A tyrosine sits on a strand of ribosomal protein S6 from Annandia, with a leucine, a tryptophan and several charged residues close by in the sequence. This protein of the 30S subunit is our target, and the binder is a 65-residue miniprotein.

Target sequence: MRHYEIVIIFYTEVTSKITNIIKYYKKIIEQDKGKIHRLEYWGLRKLAYPIKKNNHAYYILINIEVCKKVMNDLKKDFKLNNSIIRNLIIKKKKPCIKNSFIL

Starting binder: GIEANFPGFRVRVSNIKGKHAKAIIEDEDEEFPAEAELDPDDPNFFSVEVDIDGIFHRFYVPKDQ

Predicted starting complex, target first:
Amino acid sequence: MRHYEIVIIFYTEVTSKITNIIKYYKKIIEQDKGKIHRLEYWGLRKLAYPIKKNNHAYYILINIEVCKKVMNDLKKDFKLNNSIIRNLIIKKKKPCIKNSFIL
Amino acid sequence: GIEANFPGFRVRVSNIKGKHAKAIIEDEDEEFPAEAELDPDDPNFFSVEVDIDGIFHRFYVPKDQ
């Protein structure tokens, strides 16, 4: 099991679908004994530059714990999901609840 | 008060006193009382946190429209 932090960036037109999209990914994660540790709802944010002719997007941050196979499946699904403009995935050593020192 | 909608949730912020406020997070079934704090990294937002079924949820609620 590995820890990942994922920023998912959605088209503004699909905000009504985001709840169901999160439920869909939650089912995939939990079906294979994965866990969601944190969900952050950043909301509509202005982009520093247009992405696919959009000036705003809806940001969700999620911290998960899944095996590498499930993470690879999620990456493929994100790319095929027409509601997602972009995603950023960072592998982490453990879920972050507090700020940590940099050694 | 301040109100914002998020996927599956409505968040209301009230009783603002300096950097602190009260909040209520509502899904389709129930309401969750929560504390709100002005985000130290972006004071245009209140940060509202709650633990629901072992998952930490954080909502960034715009302070002004």

All structures here are computed, and the effect of each replacement is inferred from how a prediction rates the interface, so nothing is measured.

The tyrosine is the target's Y41. The binder's sixth strand, residues 55 to 60, runs alongside it and makes backbone hydrogen bonds to the target's H37, L39 and Y41. The binder's F6, P7 and F9 also touch Y41, and its loop at P7 and G8 reaches the helix bearing the target's I18 and T19. Each design is built on the best so far, called the reference, and compared with it.

We begin with H57F, on the binder's sixth strand, where the histidine rests against the target's L39 and Y41. For this variant, the predicted binding affinity improves. The phenylalanine keeps the same partners, so the gain probably comes from their better match with a larger, nonpolar ring that has no nitrogens needing hydrogen bonds. H57F enters the reference.

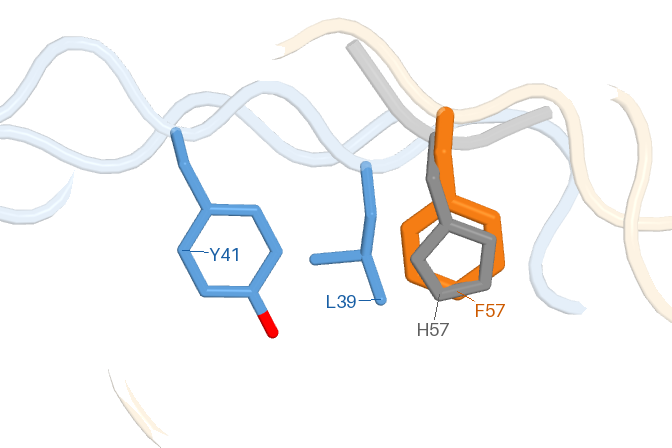
H57F beside the target's L39 and Y41, with the old side chain in gray, the new one in orange and target residues in blue. These views use one predicted model apiece and draw its polar contacts as dashes; the description keeps to bonds found in a majority of the models.

G1S/F32Y/V48A changes the binder's first residue and positions on its fourth and fifth strands, none in steady contact with the target. This design is predicted to bind more tightly than the reference. The new residues make no steady contact either, so the interface offers no explanation, and no single replacement can take the credit. All three are carried forward.

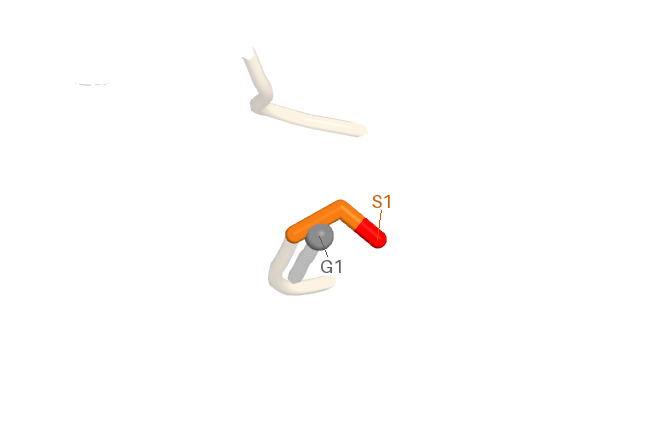
G1S, with no target residue near enough to be drawn.

Y60R replaces a binder tyrosine that lies against the target's W42 and shares backbone hydrogen bonding with the target's Y41. The variant is predicted to be a far weaker binder than the reference. Arginine preserves these contacts but brings a positive charge close to the target's R45. Repulsion, together with the loss of a ring against the tryptophan, is the likely cost. The tyrosine stays.

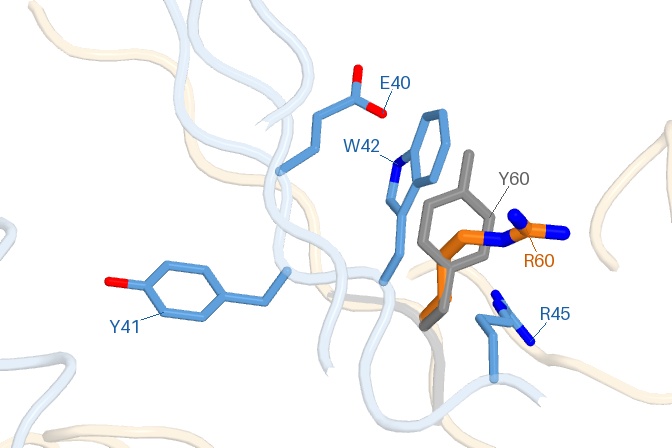
Y60R with the target's E40, Y41, W42 and R45.

F9L alters the binder's second strand, where the phenylalanine touches the target's Y41. Its predicted effect on binding is strongly unfavorable. Leucine makes no steady target contact, and the binder's I55 loses a contact with the target's L39 that it has in the reference. Being hydrophobic seems insufficient here, as the shorter side chain apparently cannot reach Y41 the way a ring does. F9 is retained.

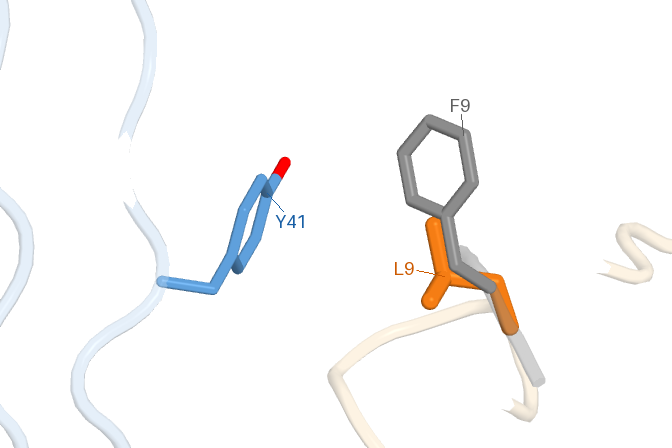
F9L and the target's Y41.

S47L falls on the binder's fifth strand, at a serine with no steady target contact. For this variant, the computed affinity improves. Leucine also has no lasting partner on the target, so contacts do not account for the gain. It may suit the binder's own sheet better, though that is conjecture. The reference now includes L47.

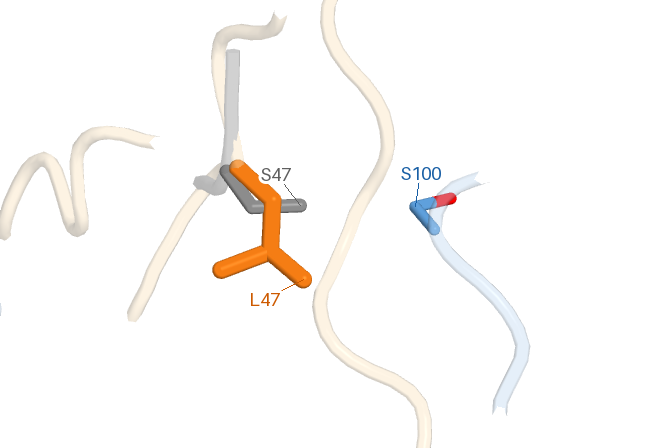
S47L with the target's S100 nearby.

In E49M/I55V/F57L, the binder's E49 starts with no steady contact, its I55 touches the target's I36, R38 and L39, and its F57 touches L39 and Y41. The design is expected to bind more loosely than the reference. V55 no longer reaches L39, L57 no longer reaches Y41, and M49 finds no partner. Shrinking the interface side chains plausibly thins the packing, but the blame cannot be apportioned. None is kept.

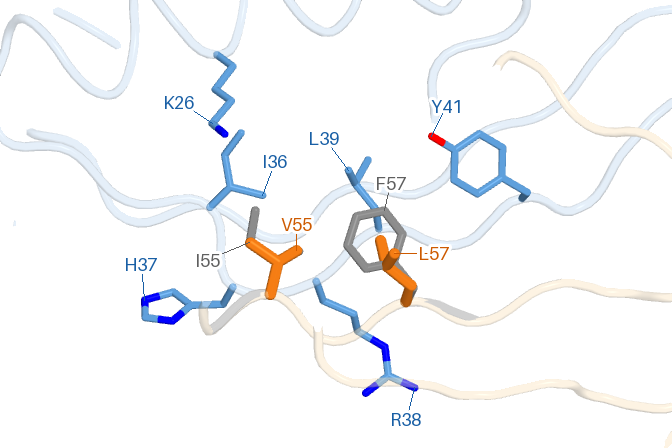
I55V and F57L with the target's K26, I36, H37, R38, L39 and Y41.

K63A removes a lysine from the loop at the binder's end, where it has no steady hold on the target. In predicted binding, the variant is about the same as the reference. Alanine is equally uninvolved, which suggests that this charge contributes little. The reference keeps K63.

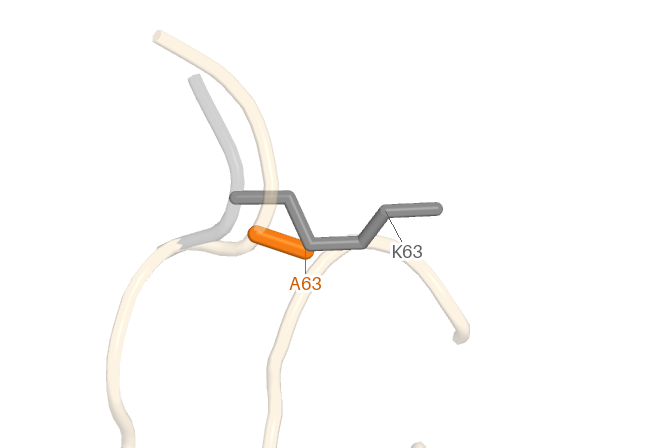
K63A, with no target residue close enough to appear.

E37P/E49L/F59R combines replacements at two binder glutamates lacking steady target contact with one at F59, which leans on the target's Y41. The predicted effect on binding is very unfavorable. The complex no longer settles into a reliable pose, so new contacts cannot be read. Proline could disrupt the binder's fourth strand, and arginine puts a charge where a ring meets Y41, but neither is tested alone. The design is set aside.

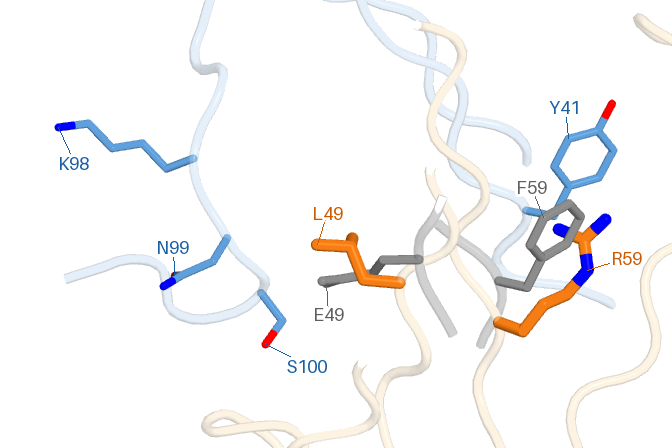
F59R and E49L, laid onto the earlier design's pose, with the target's Y41, K98, N99 and S100.

Y60F takes the hydroxyl off the binder ring that lies against the target's W42. For this variant, the predicted affinity holds steady. Phenylalanine maintains both the W42 contact and the backbone bonding to the target's Y41. Set beside Y60R, this suggests that the uncharged ring matters and the hydroxyl is dispensable. With no gain, Y60 remains.

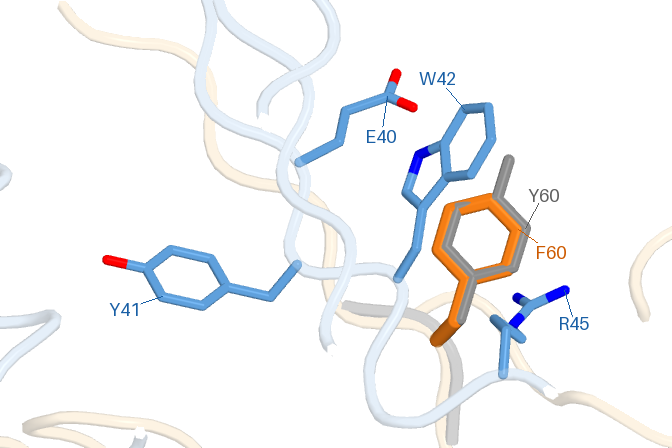
Y60F with the target's E40, Y41, W42 and R45.

F45T/E49Y/Y60F pairs that same replacement with two on the binder's fifth strand, where F45 touches the target's R45 and E49 has no steady partner. The design is modelled to bind much like the reference. T45 gives up the R45 contact, Y49 adds none, and F60 behaves as before, while a salt bridge appears between the binder's E28 and the target's K23. Either the F45 contact is worth little or other changes offset its loss. The reference is unchanged.

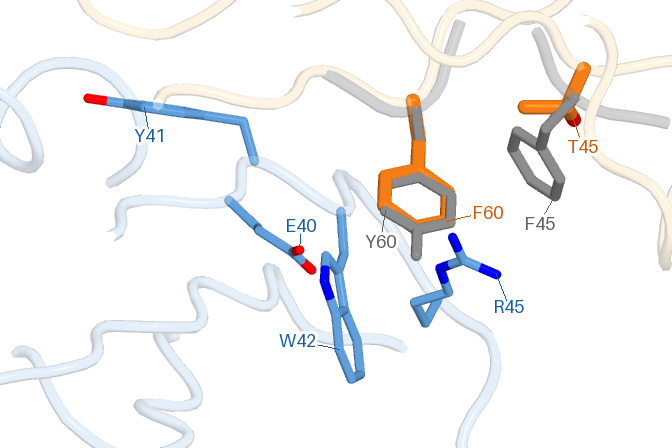
Y60F and F45T with the target's E40, Y41, W42 and R45.

F9Y adds a hydroxyl to the binder ring that meets the target's Y41 from the second strand. The variant is predicted to be about as strong a binder as the reference. Tyrosine keeps the contact that leucine loses, supporting the idea that this position needs the reach and flat face of an aromatic ring. F9 stays.

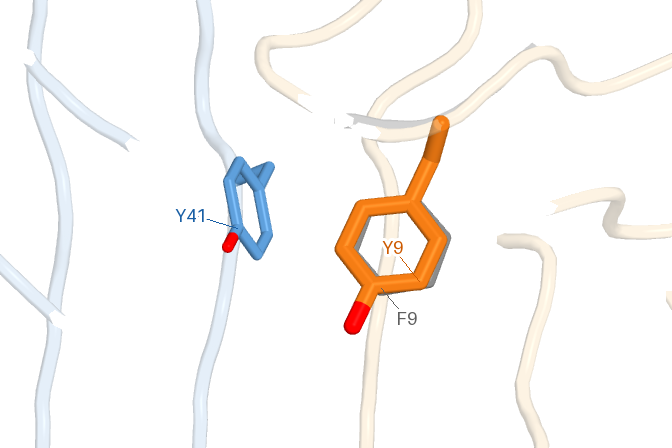
F9Y next to the target's Y41.

Y60R now returns on a reference containing L47, again replacing the binder tyrosine that rests on the target's W42. Its predicted effect is unfavorable, though less severe than before. Arginine keeps the W42 and backbone contacts but again sits near the target's R45, and the binder's F45 loses its contact with that residue. The repeat is consistent with a positive charge being poorly suited here, and it is not adopted.

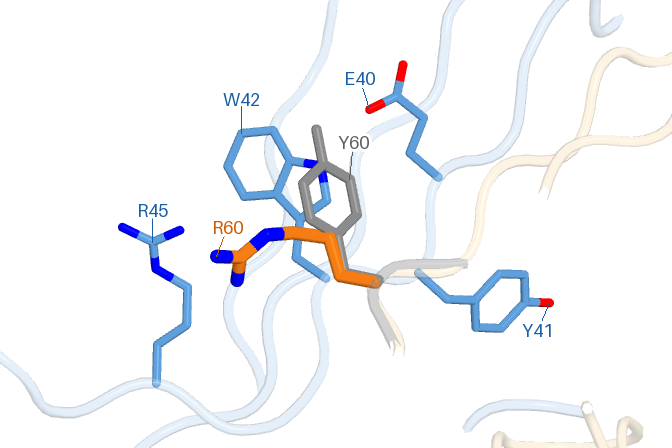
Y60R in the updated binder, with the target's E40, Y41, W42 and R45.

F57Y modifies the binder phenylalanine lying against the target's L39 and Y41. The computed affinity stays about level. Tyrosine holds both partners, although the binder's P7 loses a backbone hydrogen bond to the target's T19. A six-membered ring appears to serve with or without a hydroxyl, and F57 is retained.

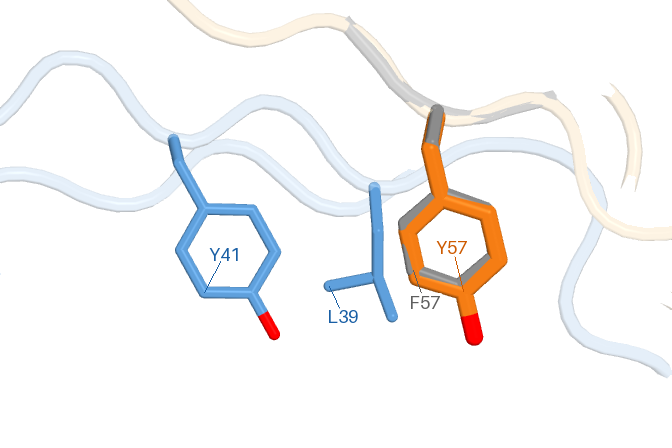
F57Y with the target's L39 and Y41.

F9T/F57V/F59G replaces three binder rings that all touch the target's Y41, with F57 also touching L39. The design is predicted to bind far more loosely than the reference. No dependable pose emerges. The small side chains probably dismantle the aromatic cluster around Y41, and glycine may also loosen the strand, but their separate effects are unknown. All three phenylalanines stay.

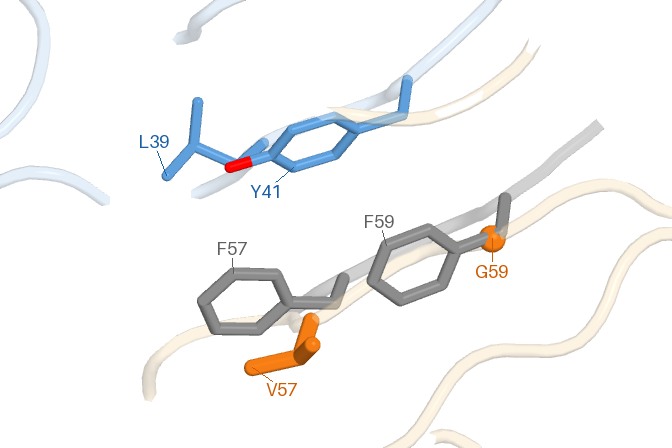
F57V and F59G, laid onto the earlier design's pose, with the target's L39 and Y41.

I55Q acts on the binder's sixth strand, where isoleucine contacts the target's I36, R38 and L39. The variant is predicted to be a weaker binder than the reference. Glutamine still touches I36 and L39 but loses R38. A polar amide is probably a poor match for these greasy neighbors, and it favors a strand less than branched isoleucine does. I55 is kept.

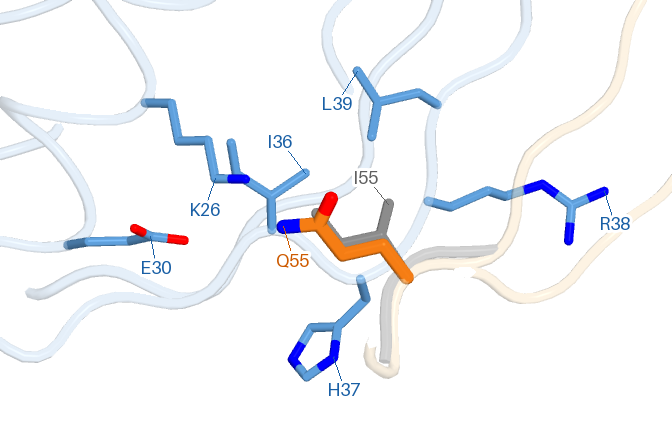
I55Q with the target's K26, E30, I36, H37, R38 and L39.

L47Y/R58L/Y60L changes the binder's L47, which has no steady contact, its Y60, which rests on the target's W42, and its R58, which forms a salt bridge with the target's E40 despite lying near the target's R38. The predicted effect on binding is strongly unfavorable. The leucines keep the backbone pairing and still touch E40 and W42, and Y47 gains no partner. However, the salt bridge disappears, as do the contacts from the binder's P7 backbone to the target's T19 and from its F45 to the target's R45. Losing the bridge and the ring may outweigh any relief of repulsion from R38, though no replacement is isolated. The design is dropped.

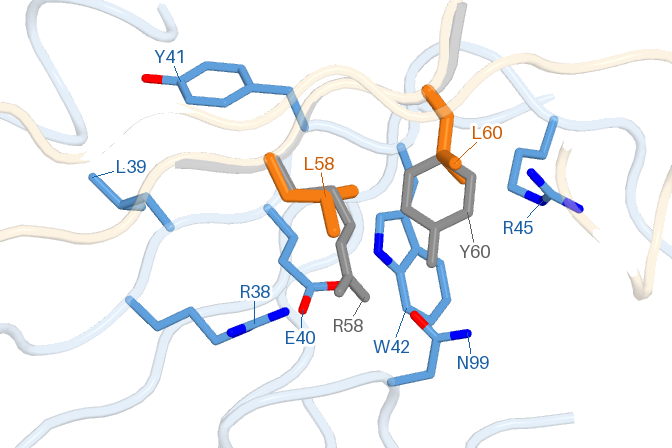
R58L and Y60L with the target's R38, L39, E40, Y41, W42, R45 and N99.

The best design overall carries G1S/F32Y/S47L/V48A/H57F. It is predicted to bind far better than the starting binder, with a confidently modelled interface, although only F57 among its replacements steadily touches the target.

Final binder: SIEANFPGFRVRVSNIKGKHAKAIIEDEDEEYPAEAELDPDDPNFFLAEVDIDGIFFRFYVPKDQ

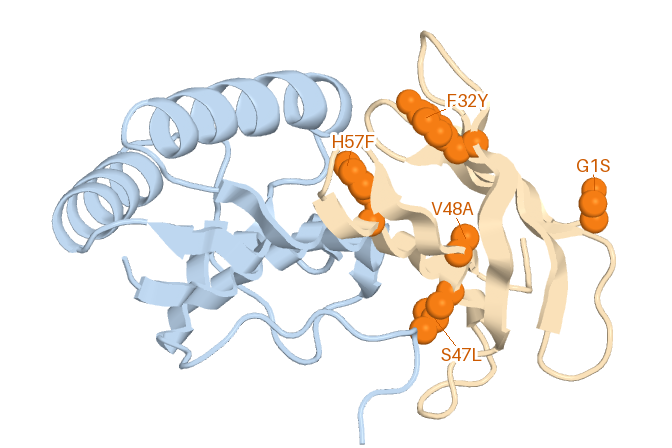
The final complex, with the target in pale blue, the binder in pale orange and side chains that differ from the start as orange spheres.

For this target, the predictions favor a binder strand paired with the backbone from H37 to Y41, and aromatic rings gathered around Y41. Binder positions 9 and 57 do best with phenylalanine or tyrosine. The rings at 6 and 59 complete the cluster, though neither is tested alone. Position 60 favors an uncharged ring against the target's W42, and position 55 favors isoleucine against its I36, R38 and L39. The binder's R58 seems worth keeping opposite the target's E40, on evidence from a combined change only. The predictions disfavor smaller side chains around the target's Y41, glutamine at binder position 55, and arginine at binder position 60, near the target's R45.